Nanobody design against the UPF0235 protein ENS97_04660

The target is the UPF0235 protein ENS97_04660 from Limisphaerales.

Target sequence: MRPTGQASKSQPPLPPFIHSHPEGVLLNIKVQPRASRCGIDGVLGEELKIRVTAPPVDSAANQAVVELLSDYLDCPKNALAILRGQTAKHKVILVRGHSVSEVWNHLKAVL

Starting nanobody, numbered sequentially rather than by an antibody scheme: QVQLQESGGGLVQPGGSLRLSCAASGTIIRKFPLGWYRQAPGKERELVASITPVGRTRYAESVEGRFTISRDNVKNTLYLQMNSLKPEDTAMYYCRDRFNESWGQGTQVTVSS

Folding the sequences together gives this model.
């Protein structure tokens, strides 16, 4: 919970796409390939929606997701691993060495 | 969608300063990783400074300590403060969302004696 002079209201519960993990944080994401632009595009159900311009069927989409998350979360690319969904639009990403609150703070700034 | 317009370039002597502005139209620039890029004649565009949505900044080695990227979320404007300018800083400067391919017209910075 971030106490600040900026926000005095209570925070909502953690979103369903973030979970703790012994090595860090899990993110449930849905990738929208062939988009006109890359970016974090909100929450869809229990997943963080991520748009990439890359096609859906090769390592290019996975690289784009990792690069995008590395920059948005302010973490090195090697802290990010795709645990599930290497070839699917629904993916589970591990963010190593970071806490749920750290990852959520970065993501809520853009949601 | 975000649309960005650069301004503030000009002719300046070595050692001088300029402040570039990037006015955004549309919604909140805070939601995007933003950057200032430059392109010198005959060279590829290069990233010179970036800022993340939470405010972390990074700089190319050639400008670190001399340039400062910042933003004003109320004015929806991105800035580049350029101090101790050198002739090699001469270039067209562009702001943009780091993950999108659209480029504006840019603003020319010329550093010469």
């Amino acid at each position: 919970m971030r106490p600040t002079g900026q926000a005095s209201k209570s925070q909502p519960p953690l979103p369903p796409f973030i979970h703790s993990h012994p090595e860090g944080v899990l993110l449930n994401i849905k990738v929208q390939p062939r988009a006109s632009r890359c970016g974090i595009d909100g929450v869809l159900g229990e997943e963080l929606k991520i748009r990439v311009t890359a096609p859906p069927v090769d390592s290019a989409a996975n690289q784009a997701v990792v690069e995008l998350l590395s920059d948005y979360l302010d973490c090195p690319k090697n802290a990010l691993a795709i645990l599930r969904g290497q070839t699917a639009k629904h993916k589970v990403i591990l963010v190593r060495g970071h806490s749920v609150s750290e990852v959520w703070n970065h993501l809520k700034a853009v949601l | 969608q975000v649309q960005l317009q650069e301004s503030g370039g000009g002719l300046v002597q070595p050692g001088g300063s300029l402040r570039l502005s990037c006015a955004a139209s549309g919604t909140i620039i805070r939601k995007f990783p933003l950057g200032w890029y430059r392109q010198a004649p005959g060279k590829e565009r290069e990233l010179v400074a970036s800022i993340t949505p939470v405010g972390r900044t990074r700089y190319a080695e050639s400008v670190e300590g001399r340039f400062t990227i910042s933003r004003d979320n109320v004015k929806n404007t991105l800035y580049l403060q350029m101090n101790s300018l050198k002739p090699e800083d001469t270039a067209m400067y562009y702001c943009r969302d780091r993950f999108n391919e659209s480029w504006g017209q840019g603003t020319q910075v010329t550093v010469s004696s």

All structures and binding effects described here are computed, and none is measured.

Is the variant with P53->V, V54->I and E101->K predicted to bind the target more strongly? Yes, it appears to, and it becomes the parent sequence. In CDR2, P53 lies against target Y72 and V110, while V53 also reaches target H106 and A109, perhaps filling this largely nonpolar patch better. I54 keeps the contact with target H106, and neither residue at CDR3 position 101 makes a steady contact. Binder T52 gains target D74, and binder F99 loses target E67. No single mutation can take the credit.

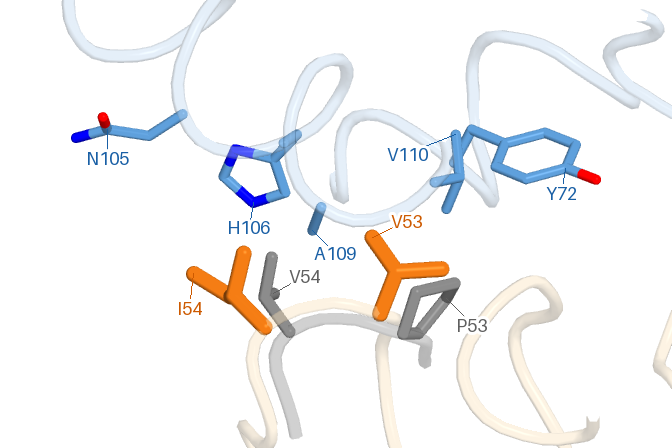
P53->V and V54->I near target Y72, H106, A109 and V110, with old side chains gray, new ones orange and target residues blue. Each close-up shows one of several predicted models, with close polar atoms joined by dashes; some don't hold up in repeat predictions, and the text doesn't count them.

Are T52->Y and I54->P good or bad for predicted binding? Very bad, so the parent sequence stays. T52 rests on target D74 and I54 on target H106, but the variant cannot be placed reliably on the target. A bulky tyrosine may crowd CDR2, or proline may distort it.

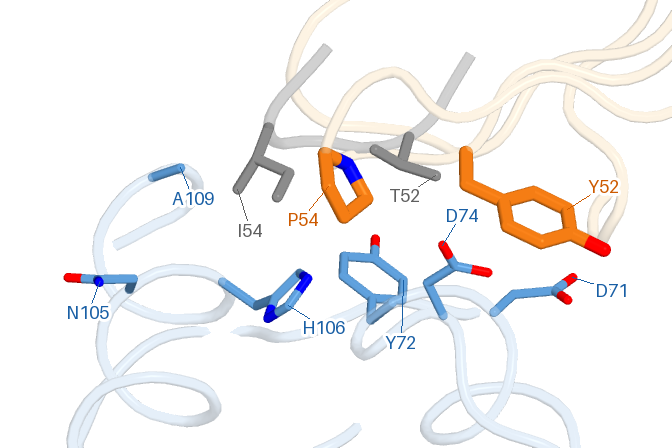
T52->Y and I54->P with target Y72, D74 and H106.

Is predicted binding lost with I54->T, R58->P and D97->G? Yes, it declines sharply, and no dependable complex emerges. The mutations remove two salt bridges, from CDR2's R58 to target D74 and from CDR3's D97 to target R37, and shrink the side chain facing target H106. Proline and glycine could also unsettle the backbone, so the cause is unresolved.

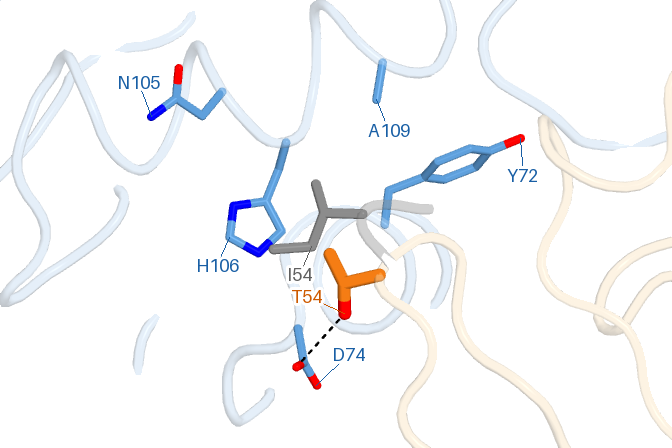
I54->T beside target N105, H106 and A109.

Would K31->F and N100->K be expected to disrupt binding? Yes, severely, leaving the binding mode uncertain. In the parent sequence, the backbone of CDR1's K31 hydrogen-bonds to target Y72, while CDR3's N100 touches target R37 and hydrogen-bonds to the backbone of target C38. A lysine near that arginine might be repelled, though the phenylalanine could equally be responsible.

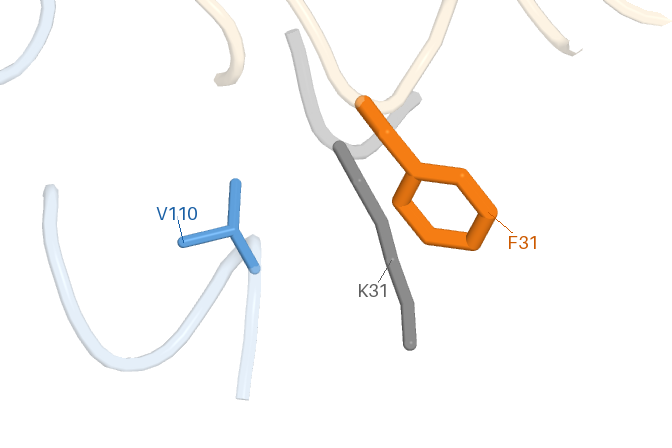
K31->F next to target V110.

True or false: R58->K strengthens predicted binding. False; it is essentially unchanged, and the parent sequence keeps R58. Lysine forms a salt bridge with target D74 just as arginine does, so either positive side chain seems to serve.

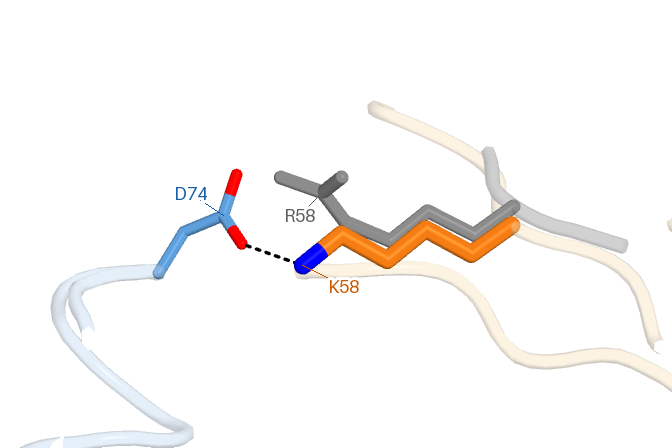
R58->K with target D74.

Would K31->R, F32->L and I54->V be expected to mature affinity? No, predicted affinity erodes badly, and the variant has no trustworthy position on the target. Before the change, K31 bonds to target Y72 through its backbone, F32 only grazes target C38 and Y72, and I54 meets target H106. These contacts do not explain so large a loss from such conservative mutations.

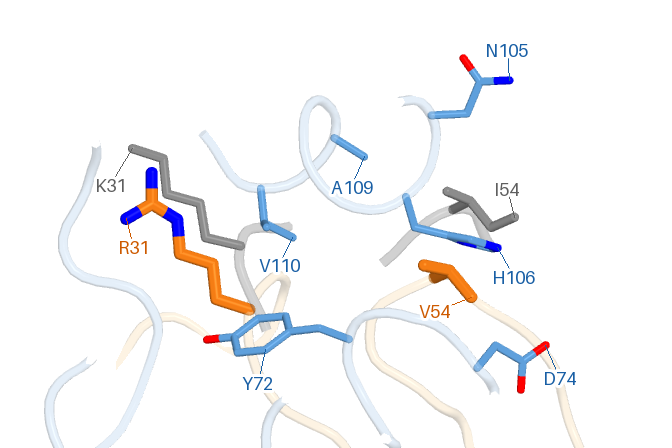
K31->R and I54->V near target Y72, H106 and V110.

Is the variant with K31->I, V53->L and R56->K predicted to bind more strongly? No, it appears to bind far more weakly, again without a reliable complex. Leucine may be too long for the space V53 fills among target Y72, H106, A109 and V110. However, the backbone bond from K31 to target Y72 and the salt bridge from R56 to target D74 are also at stake. This is the third steep loss involving binder K31, which never changes alone.

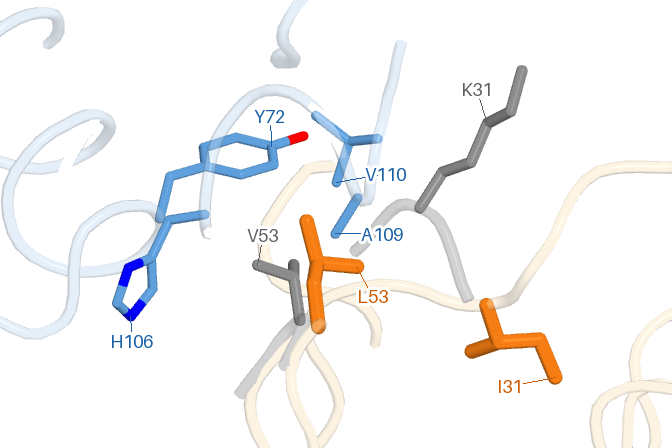
K31->I and V53->L, overlaid on the parent's pose, with target Y72, H106, A109 and V110.

Are T52->N and R98->K good or bad for predicted binding? Good; modelled affinity rises, and this becomes the parent sequence. Where T52 simply leans on target D74, N52 hydrogen-bonds to it, a natural pairing of amide and carboxylate. In CDR3, R98's packing and salt bridge with target D71 give way to a glancing touch from K98, and binder N100 loses its bond to target C38. The new hydrogen bond may outweigh these losses, but neither mutation is tested alone.

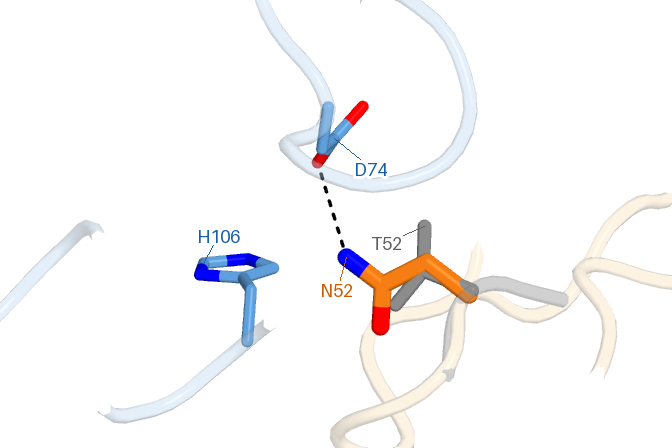
T52->N with target D74 and H106.

Is predicted binding lost with F99->I? No, it improves greatly, and I99 joins the parent sequence. This CDR3 position keeps its packing against target C38, L68 and Y72 but no longer presses on target D71. Binder N100 now nestles against target C38 and regains its backbone hydrogen bond there, while binder N52 adds packing on target D74. Binder K31 and V53 lose their contacts with target Y72. A compact, branched side chain probably fits this hydrophobic spot better than a ring, letting the loop settle.

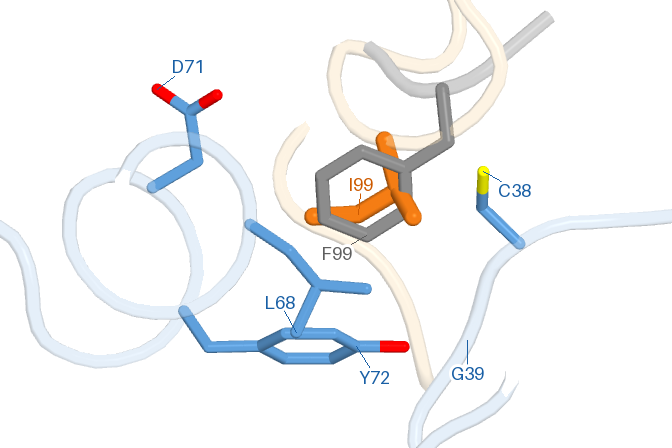
F99->I among target C38, L68, D71 and Y72.

Would V53->H be expected to disrupt binding? Yes, heavily, so V53 stays. Histidine keeps target H106 and V110, adds target Y72 and even hydrogen-bonds to the backbone of H106. Yet it loses target A109, and neighboring binder N52 lets go of target D74. The larger, polar ring may shift CDR2, at a cost the new hydrogen bond cannot repay.

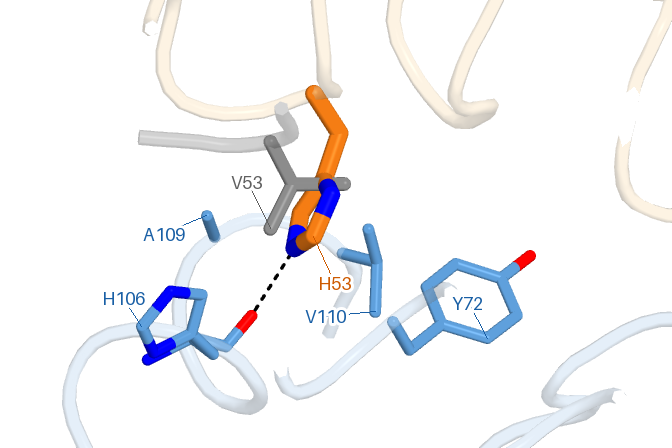
V53->H with target Y72, H106, A109 and V110.

True or false: P33->H and K98->N strengthen predicted binding. False; it gets much weaker. In CDR1, P33 sits against target D71 and Y72, whereas H33 touches and hydrogen-bonds to D71 but gives up Y72. N98, like K98, only brushes target D71. Binder I99 picks up target D71, while binder V53 loses target H106 and A109 and binder N52 loses its packing on target D74. This suggests a displaced interface, though either mutation could contribute.

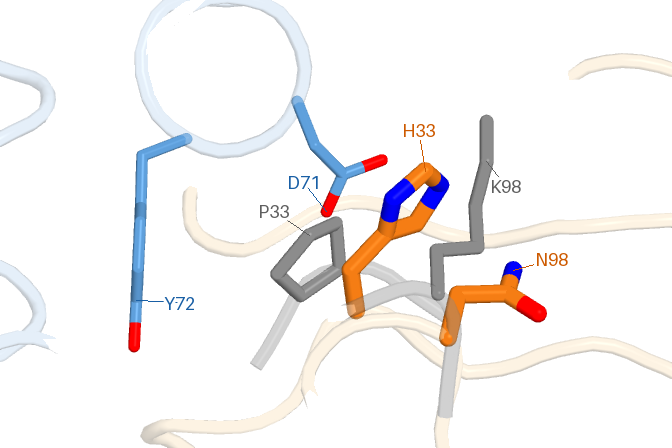
P33->H and K98->N beside target D71 and Y72.

Would I99->W and N100->Y be expected to mature affinity? No, predicted affinity falls steeply. W99 keeps target C38 and L68 but trades Y72 for the acidic E67 and D71, hydrogen-bonding to the latter. Y100 loses N100's hold on target C38 and just skims target R37. A salt bridge that the parent sequence now makes from K101 to target E67 also disappears. Despite new contacts from CDR1 and binder V53, two large rings seem more than this part of CDR3 can accommodate.

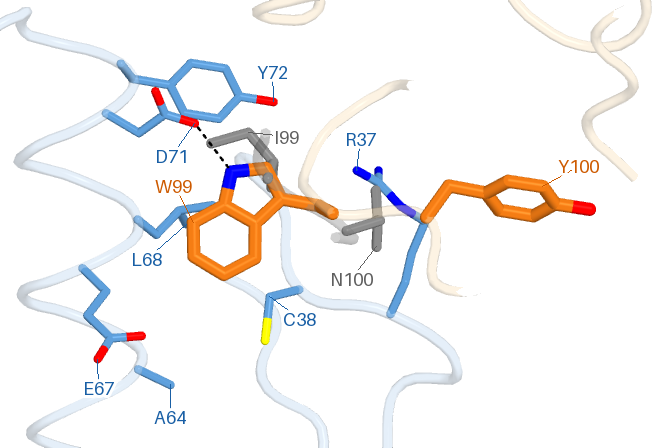
I99->W and N100->Y with target R37, C38, E67, L68, D71 and Y72.

Is the variant with V53->P, I54->V and K98->R predicted to bind more strongly? No, it appears to bind more weakly. All three mutations restore starting residues. R98 recovers its salt bridge with target D71, and V54 still meets target H106. P53, however, keeps only target V110, losing H106 and A109, and binder N52 separates from target D74. The salt bridge apparently cannot make up for a looser CDR2.

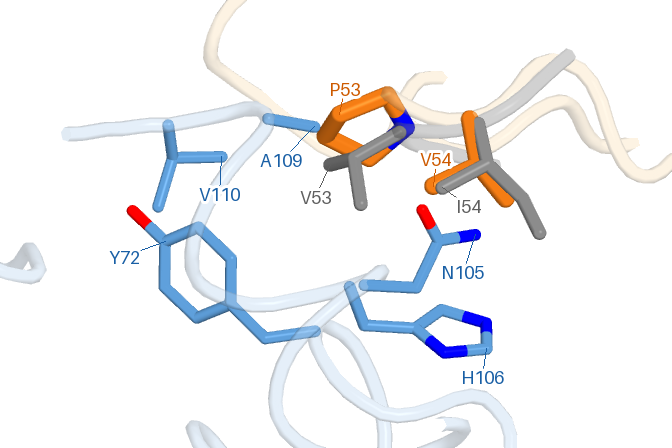
V53->P and I54->V near target H106, A109 and V110.

Are T27->S, R30->L and N52->M good or bad for predicted binding? Very bad; modelled affinity drops a long way. In CDR1, the faint contacts of T27 with target R37 and R30 with target A109 vanish. M52 still lies against target D74 but has no amide to hydrogen-bond with it, a plausible part of the loss. Binder V2 also leaves target R37, and binder V53 leaves target H106.

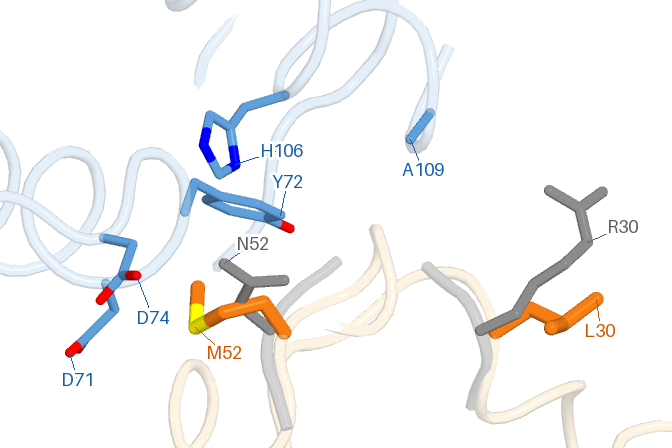
R30->L and N52->M with target D74, H106 and A109.

Is predicted binding lost with V53->K? Yes, it declines drastically, and the complex can no longer be modelled with confidence. A long, charged side chain probably suits the small patch of target H106, A109 and V110 poorly. Together with the histidine result, this points to a need for something compact and nonpolar.

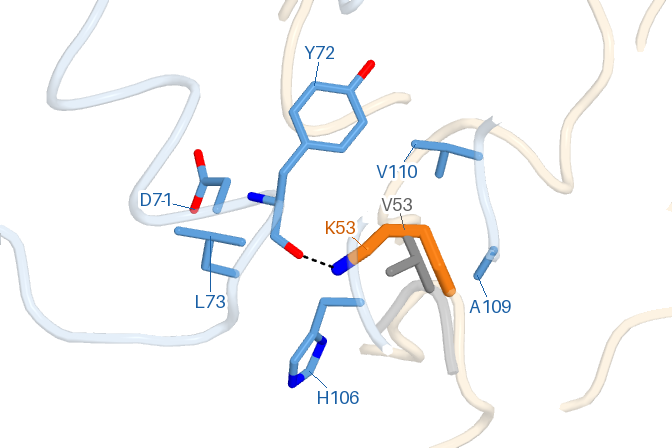
V53->K among target Y72, H106, A109 and V110.

Would R56->H, I99->F and N100->I be expected to disrupt binding? Yes, strongly. H56 loses the salt bridge with target D74, and I100 loses both the packing and the hydrogen bond at target C38. F99 again touches target D71 alongside C38, L68 and Y72, undoing a mutation that helps on its own. Binder K101 also parts from target E67. A new hydrogen bond from binder T27 to target R37, and contact between binder V53 and target Y72, apparently compensate for little.

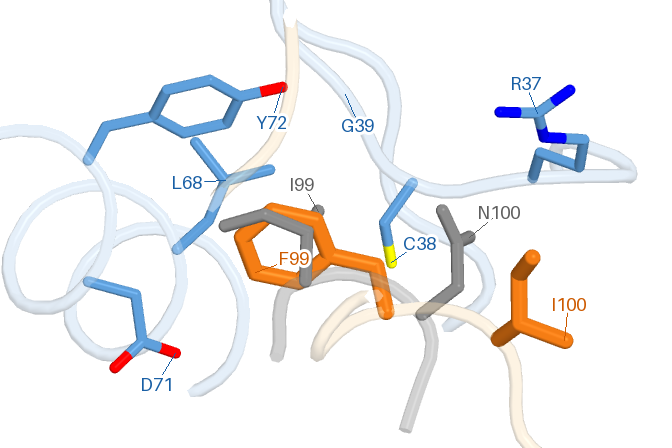
I99->F and N100->I with target C38, L68, D71 and Y72.

True or false: I54->L and R58->S strengthen predicted binding. False; it is about the same, and the parent sequence is retained. L54 keeps target H106 and adds target N105, while S58 gives up the salt bridge with target D74. That bridge may be dispensable, or leucine's extra packing may offset its loss.

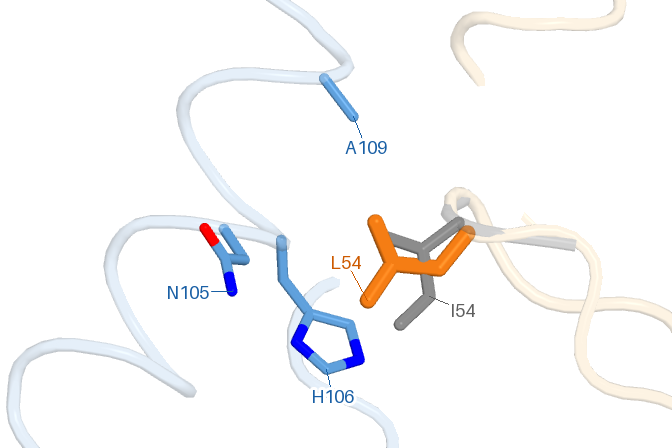
I54->L beside target N105, H106 and A109.

The best design overall carries T52->N, P53->V, V54->I, R98->K, F99->I and E101->K. It is predicted to bind far better than the starting nanobody, with a confidently modelled interface.

Final sequence: QVQLQESGGGLVQPGGSLRLSCAASGTIIRKFPLGWYRQAPGKERELVASINVIGRTRYAESVEGRFTISRDNVKNTLYLQMNSLKPEDTAMYYCRDKINKSWGQGTQVTVSS

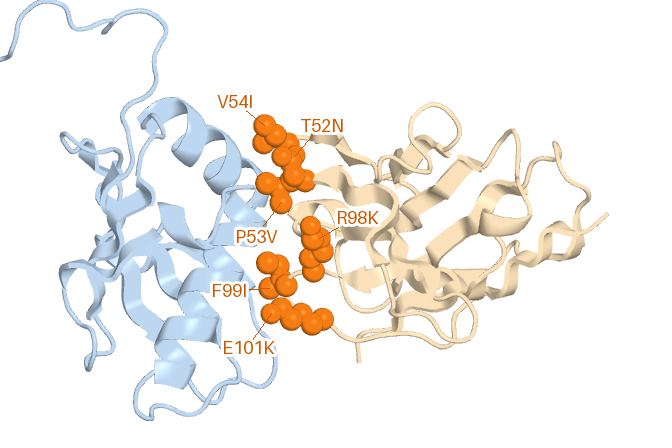
The whole final complex, with the target pale blue, the binder pale orange and side chains that differ from the start as orange spheres.

The predictions favor compact hydrophobic side chains at two binder positions: isoleucine at 99, against target C38, L68 and Y72, and valine at 53, against target H106, A109 and V110. These have the firmest support, since both positions are changed alone. In designs with several mutations, the predictions also favor keeping binder P33 on target D71 and Y72, and an aliphatic residue such as isoleucine or leucine at binder position 54, on target H106.

Around that packing, the favored design places small polar partners, with binder N52 bonding to target D74 and binder N100 to the backbone of target C38. It also pairs binder R56 with target D74, binder D97 with target R37 and binder K101 with target E67, though none of these is tested alone. The salt bridges from binder positions 58 and 98 seem less essential.

The predictions argue against aromatic rings at binder position 99 and bulky or charged residues at 53, and suggest caution in replacing binder K31, P33, N52 or N100. On this target, they favor a close fit over an extra hydrogen bond that costs neighboring contacts.